# A nanobody against a Shewanella phage tail assembly protein

The target is a phage tail assembly protein from an unclassified Shewanella, or possibly one domain of it.

Target sequence: MSKNTVITLVNPIKRGDTEIKEITLTKPTAGHLRGLKTANVVELDFDSHKKLVPRLTDLTEAEFLSLDVEDVLTIQTEVAGFFVASKLSQLA

Starting nanobody, numbered sequentially rather than by an antibody scheme: DVQLVESGGGLVQPGGSLRLSCAASESIASIFSMAWYRQGPGEQRELVAVIIGPDRTLYADSVKGRFTISRDNAKNMVYLLMSNLRPEDTAVYYCNRFLGEPWGQGTQVTVSS

Predicted structure:
Amino acid sequence: MSKNTVITLVNPIKRGDTEIKEITLTKPTAGHLRGLKTANVVELDFDSHKKLVPRLTDLTEAEFLSLDVEDVLTIQTEVAGFFVASKLSQLA
Amino acid sequence: DVQLVESGGGLVQPGGSLRLSCAASESIASIFSMAWYRQGPGEQRELVAVIIGPDRTLYADSVKGRFTISRDNAKNMVYLLMSNLRPEDTAVYYCNRFLGEPWGQGTQVTVSS
Repeated sequence: MSKNTVITLVNPIKRGDTEIKEITLTKPTAGHLRGLKTANVVELDFDSHKKLVPRLTDLTEAEFLSLDVEDVLTIQTEVAGFFVASKLSQLA
Repeated sequence: DVQLVESGGGLVQPGGSLRLSCAASESIASIFSMAWYRQGPGEQRELVAVIIGPDRTLYADSVKGRFTISRDNAKNMVYLLMSNLRPEDTAVYYCNRFLGEPWGQGTQVTVSS
């Protein structure tokens, strides 16, 4: 089973008649990294995360770009954390 | 590029504690991921601890619960507090950004058996 991480937004955003208060972040696979460099992801390169986050969530790029920077940083840090954790656990 | 100088190593008894320091020649505030690595005799260098941003930390299973990484961006310092040290923690310890190069001289930690 895939393990998902739920991130609660400090500043919810609107989607039509509803609010997005939480996002579900899927653990990245090799397919999600297509066209991206891991080094850029772990250093929070914005263009890399702009492409990657819509692949790992149900957010569109436009929705990602509409988030307050505090919430963007939280999401970016969680995404980078998957790669750091994988490196630390190099048993596979 | 940024020069990193490790210090604080030494000889310690099993169960003892040490605090390693990493002094940067330039500001590290813009470097999101700083890390400590170690290399034991005849071994490959391995990642031990990472700090992402101001306070997100992750550790290798072998040191979890015993080691604490921290950073002080105002002082351009990264620290590794090591407690309950074991003989297998004996290594040269290196500070760097995560996946960074080049490497400094490191600081030797020896846990006597």

All structures and binding outcomes here were predicted by computation, and none came from an assay.

## CDR3 and CDR1

Step 1 changed the binder's Phe98 to Asp, and predicted affinity went down. In CDR3, the phenyl ring had rested against target Val42, Val84 and Lys87, whereas the variant could not be placed reliably. A short, charged side chain was probably a poor match for this largely nonpolar patch.

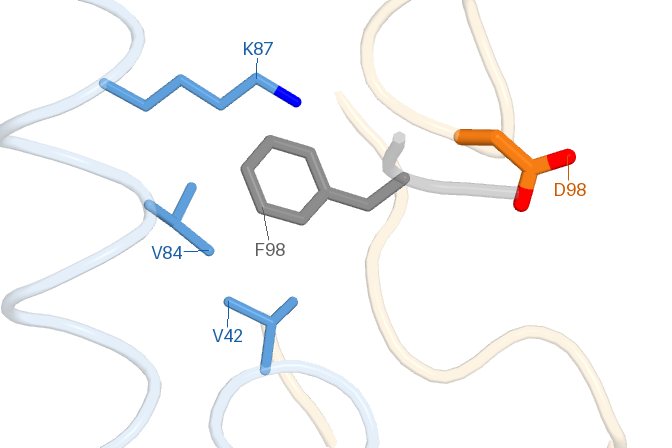
Phe98 to Asp beside target Val42, Val84 and Lys87, with the old side chain gray, the new one orange and target residues blue. In every panel, a dashed line is a polar contact in that particular model; a bond that most other predictions lack is treated as absent in the text.

In step 2, Ile31 to Val appeared binding-neutral in the model. This CDR1 residue had only grazed target Glu43, so trimming it plausibly cost little, although the variant's pose was uncertain. The starting design remained the parent.

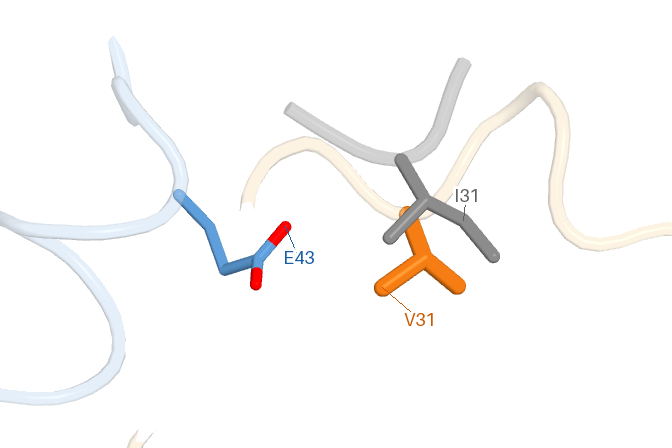
Ile31 to Val near target Glu43.

## CDR2 and the target's helical surface

Step 3 modeled Ile52 to Leu, which appeared to enhance binding greatly. Both isomers lay against target Val84, and the visible change came in CDR1, where binder Ser33 traded a hydrogen bond to the backbone of target Val42 for side-chain and backbone bonds to Glu43. Moving the branch point may have let the nanobody settle differently. This variant became the parent.

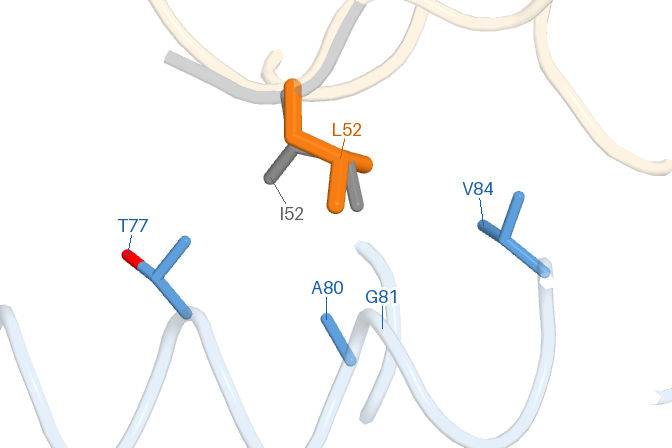
Ile52 to Leu with target Thr77, Ala80, Gly81 and Val84.

Pro54 to Leu, in step 4, was a predicted loss for binding. Proline had made no lasting contact, while leucine reached target Leu73 and Thr77, but binder Ser33 lost its backbone hydrogen bond to target Glu43. The added packing may not have paid for that bond or for a looser loop.

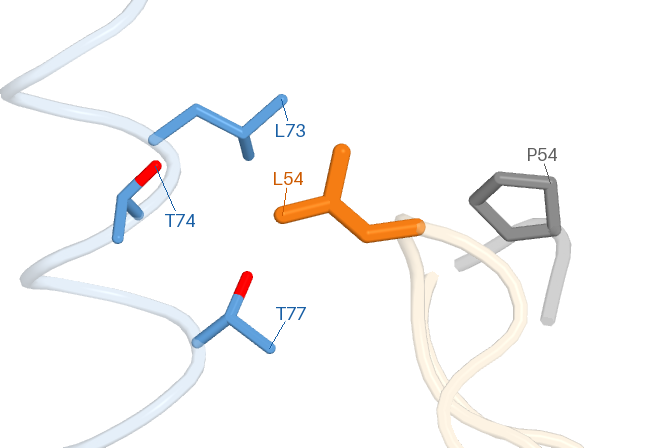
Pro54 to Leu near target Leu73, Thr74 and Thr77, with the old binder laid onto the new pose.

The step 5 variant combined Ser33 to Val, Arg56 to Lys, Tyr59 to Glu and Phe98 to Tyr, and was dropped for weaker predicted binding. Val33 touched target Val42 but gave up the hydrogen bonds to Glu43, and Tyr98 missed target Phe83 and Lys87, both within the phenylalanine's reach in this parent. Lys56 kept the salt bridge to target Glu78, and position 59 stayed peripheral. Binder Phe32 also lost its hold on target Glu43, so no single substitution could be blamed.

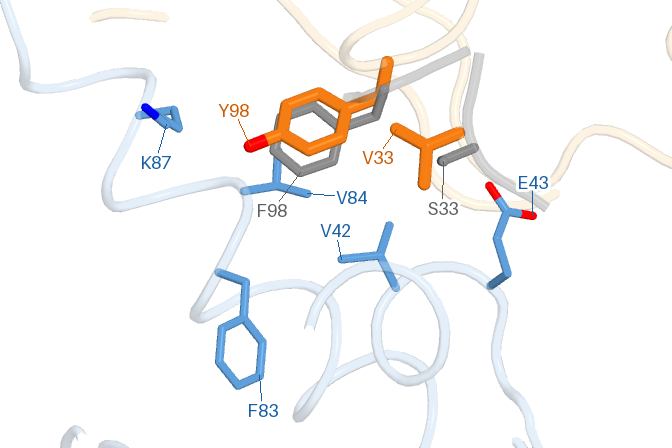
Phe98 to Tyr and Ser33 to Val with target Val42, Glu43, Phe83, Val84 and Lys87.

In step 6, under Ser33 to Leu, Pro54 to Leu, Arg56 to Lys and Leu58 to Met, predicted affinity went up. Leu33 replaced hydrogen bonds to target Glu43 with packing against Val42 and Ala80. Met58 added target Gly81 to the existing Val84 and Ala85 contacts, Lys56 retained the Glu78 salt bridge, and Leu54 found no stable partner. Binder Leu52 shifted from target Val84 toward Thr77, and binder Leu99 met target Lys87. Broader nonpolar contact may have outweighed the lost bonds, and all four substitutions entered the new parent together.

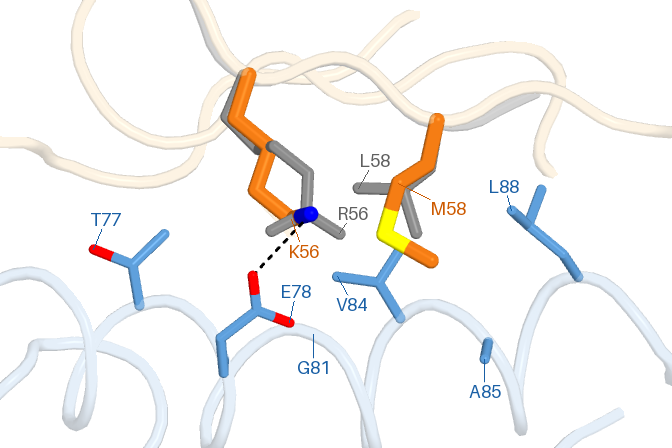
Leu58 to Met and Arg56 to Lys with target Thr77, Glu78, Gly81, Val84, Ala85 and Leu88.

Taken on its own, Leu52 to Ile in step 7 was computed to be roughly neutral. Either side chain covered target Thr77 and Ala80, and leucine was retained. Its large advantage in step 3 evidently depended on the surrounding residues.

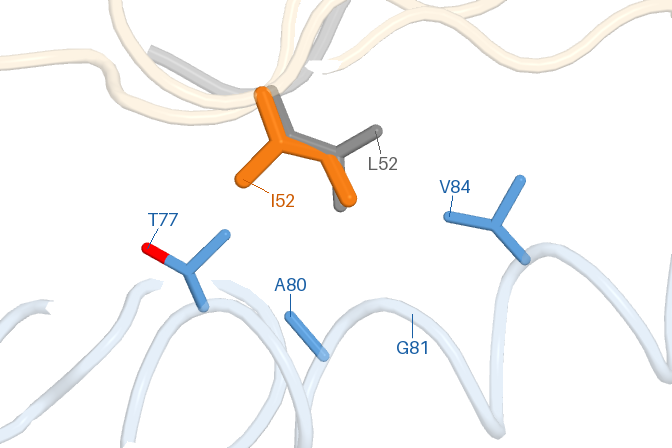
Leu52 to Ile with target Thr77, Ala80, Gly81 and Val84.

Step 8 modeled Met58 to Leu, which appeared to impair binding. Leucine held target Val84 but not Gly81 or Ala85, and binder residues 33, 52 and 99 lost contacts too. This reversal isolated a benefit of methionine, whose flexible, unbranched chain probably lay more easily over those small helical residues.

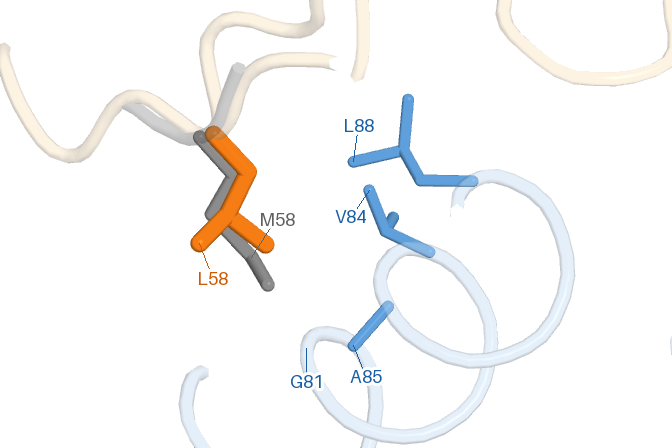
Met58 to Leu with target Gly81, Val84, Ala85 and Leu88.

## The patch around target Val42 and Val84

In step 9, Leu33 to Gln, Lys56 to Arg, Arg97 to Leu and Phe98 to Asp together were a large predicted loss. No dependable pose emerged. The set put polar groups where Leu33 and Phe98 had both covered target Val42, and it repeated the aspartate of step 1, but the individual effects could not be separated.

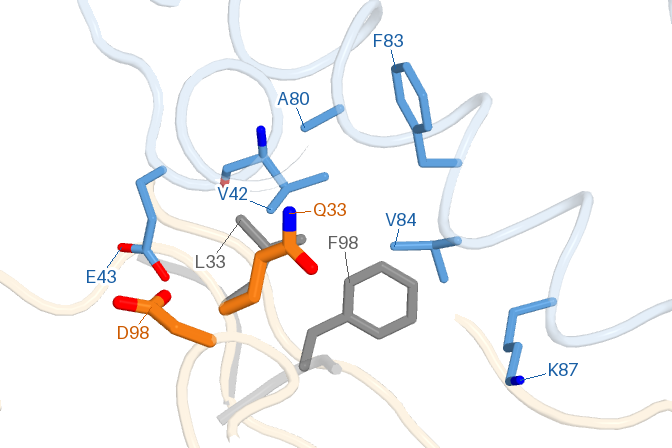
Phe98 to Asp and Leu33 to Gln near target Val42, Glu43, Ala80, Phe83, Val84 and Lys87, with the variant laid onto the parent's pose.

The Phe98 to Trp variant of step 10 was predicted to bind worse and was set aside. The indole kept target Val42, Val84 and Lys87 but lost Phe83, while binder Leu33 and Leu52 both came off target Ala80. The larger ring may have wedged the surfaces apart, despite a new contact between binder Leu54 and target Leu73.

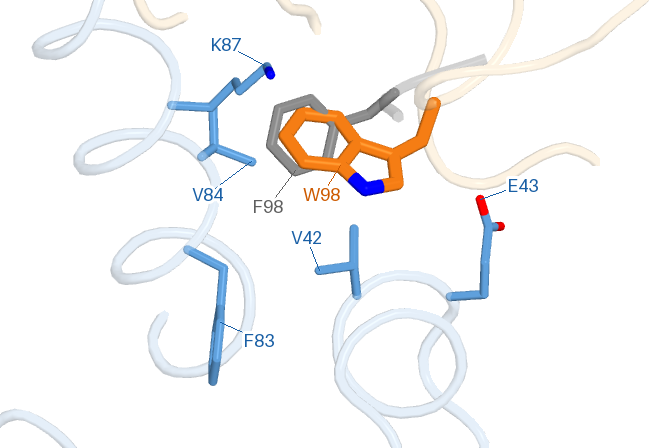
Phe98 to Trp with target Val42, Glu43, Phe83, Val84 and Lys87.

Under Val50 to Leu, in step 11, predicted affinity fell sharply. This CDR2 valine had sat against target Val84, and with leucine the complex had no well-defined pose. The site probably lacked room for a longer side chain.

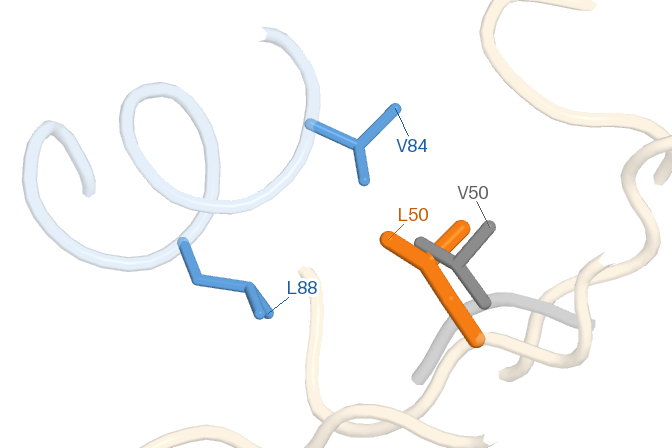
Val50 to Leu near target Val84 and Leu88.

## Around target Glu43, Leu44 and Leu73

Taken alone, Phe32 to Ala in step 12 appeared to favor binding in the model. The CDR1 ring had leaned on target Leu44 and Leu73. Alanine kept Leu44, packed against Glu43 and hydrogen-bonded to it through its own backbone, while binder Leu54 gained target Leu73 and Thr74. Removing bulk seemed to let both loops approach more closely, and this variant became the parent.

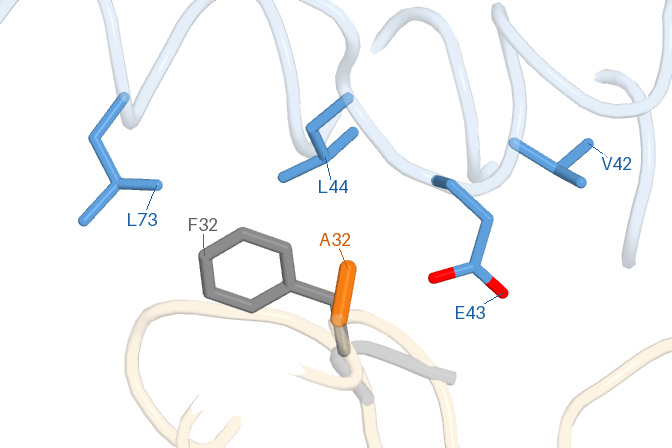
Phe32 to Ala with target Val42, Glu43, Leu44 and Leu73.

Step 13 modeled Leu33 to Glu, Leu54 to Tyr, Tyr59 to Arg and Phe98 to Gly, which appeared to impair binding severely. The variant could not be placed with confidence. Glycine removed the ring at position 98, and glutamate put a charge where leucine had met target Ala80. Either could have hurt, though the other substitutions were not ruled out.

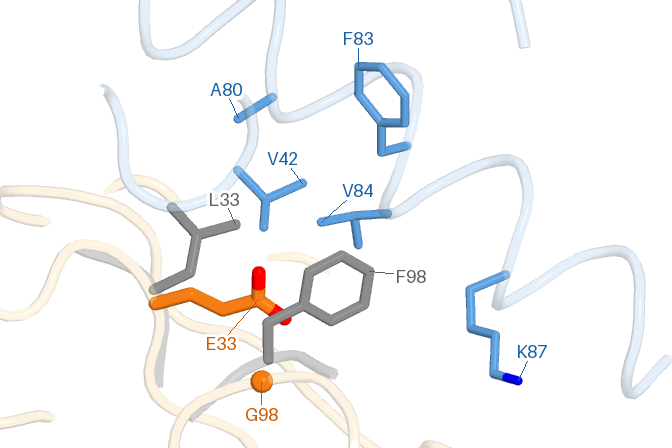
Phe98 to Gly and Leu33 to Glu near target Val42, Ala80, Phe83, Val84 and Lys87, with the variant laid onto the parent's pose.

Phe98 to Tyr, alone in step 14, was a large predicted loss. Tyrosine kept target Val42 but left Phe83, Val84 and Lys87, and binder Leu99 also lost target Lys87. Together with the aspartate and tryptophan results, this suggested a snug nonpolar site that could not accommodate even an added hydroxyl.

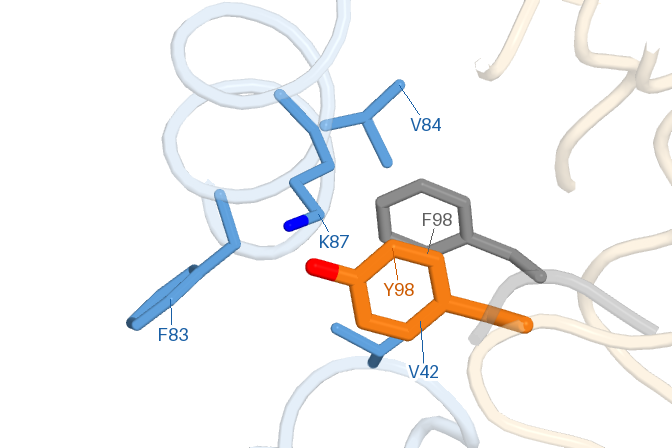
Phe98 to Tyr with target Val42, Phe83, Val84 and Lys87.

The step 15 variant, with Ala32 to Arg, Leu54 to Arg, Met58 to Trp and Arg97 to Tyr, was discarded for much weaker predicted binding. It gave no trustworthy pose. Long, charged side chains replaced residues that had touched target Leu44 and Leu73, and a rigid ring replaced the methionine over target Gly81. Crowding or buried charge was plausible, but the cause stayed unresolved.

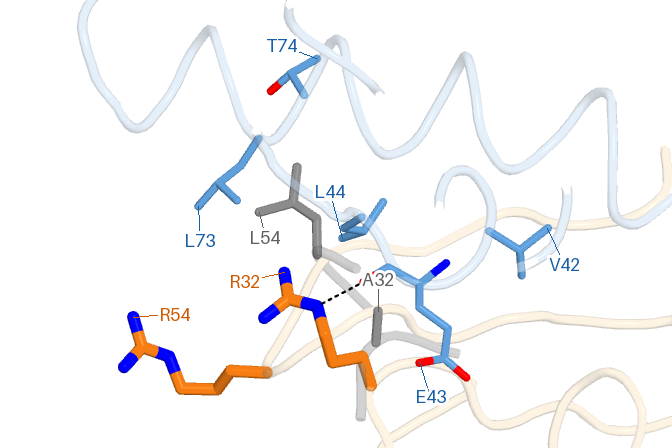
Ala32 to Arg and Leu54 to Arg with target Val42, Glu43, Leu44, Leu73 and Thr74.

In step 16, under Gly53 to Pro, predicted affinity rose. This CDR2 glycine had merely brushed target Thr77, whereas proline packed against Leu73. Binder Leu99 gained target Val42, though binder Ala32 lost its packing on target Glu43. Proline probably supplied both nonpolar surface and a stiffer loop, and it was kept.

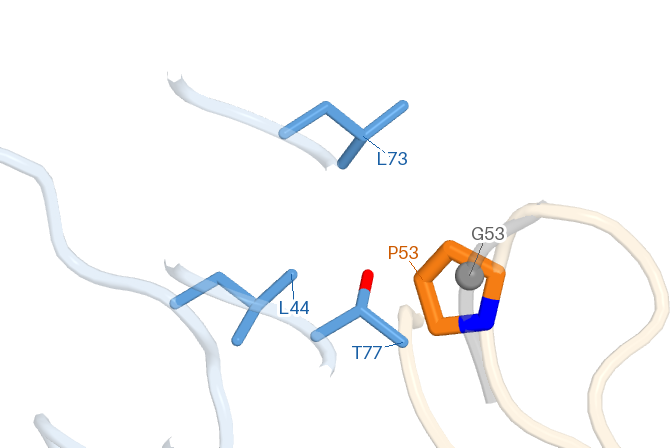
Gly53 to Pro with target Leu44, Leu73 and Thr77.

## The whole interface

The step 16 variant was the best overall, with a confidently modeled interface and far better predicted binding than the start. It carried Ala32, Leu33, Leu52, Pro53, Leu54, Lys56 and Met58.

Final sequence: DVQLVESGGGLVQPGGSLRLSCAASESIASIALMAWYRQGPGEQRELVAVILPLDKTMYADSVKGRFTISRDNAKNMVYLLMSNLRPEDTAVYYCNRFLGEPWGQGTQVTVSS

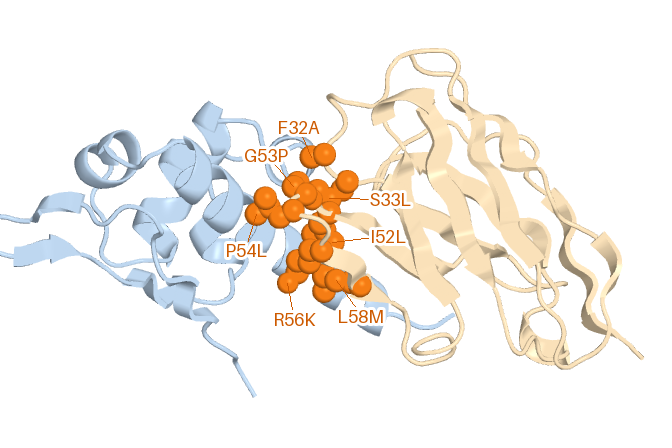
The final complex, with the target pale blue, the binder pale orange and side chains that differ from the start as orange spheres.

## What the target wants from a binder

The predictions favored close nonpolar packing around target Val42 and along the helical surface from Leu73 to Leu88. Binder position 98 needed phenylalanine, against target Val42, Phe83, Val84 and Lys87, with binder Leu99 and framework Leu47 also meeting that lysine. Binder position 50 preferred compact valine against target Val84, and position 58 preferred flexible methionine over target Gly81 and Ala85.

The models also favored a small residue at binder position 32, beside target Leu44, and proline at 53, against target Leu73. Leucine or isoleucine served at 52, over target Thr77 and Ala80. Binder Leu33 and Leu54 added packing, but neither was shown to help alone. Positive side chains at binder positions 56 and 97 paired with target Glu78 and Glu43.

The changes to avoid, by these predictions, were polarity or extra bulk at binder position 98, a longer side chain at 50 and a return to leucine at 58. Charges at the nonpolar contacts of positions 32, 33 and 54 were also suspect, though they were tried only in combinations.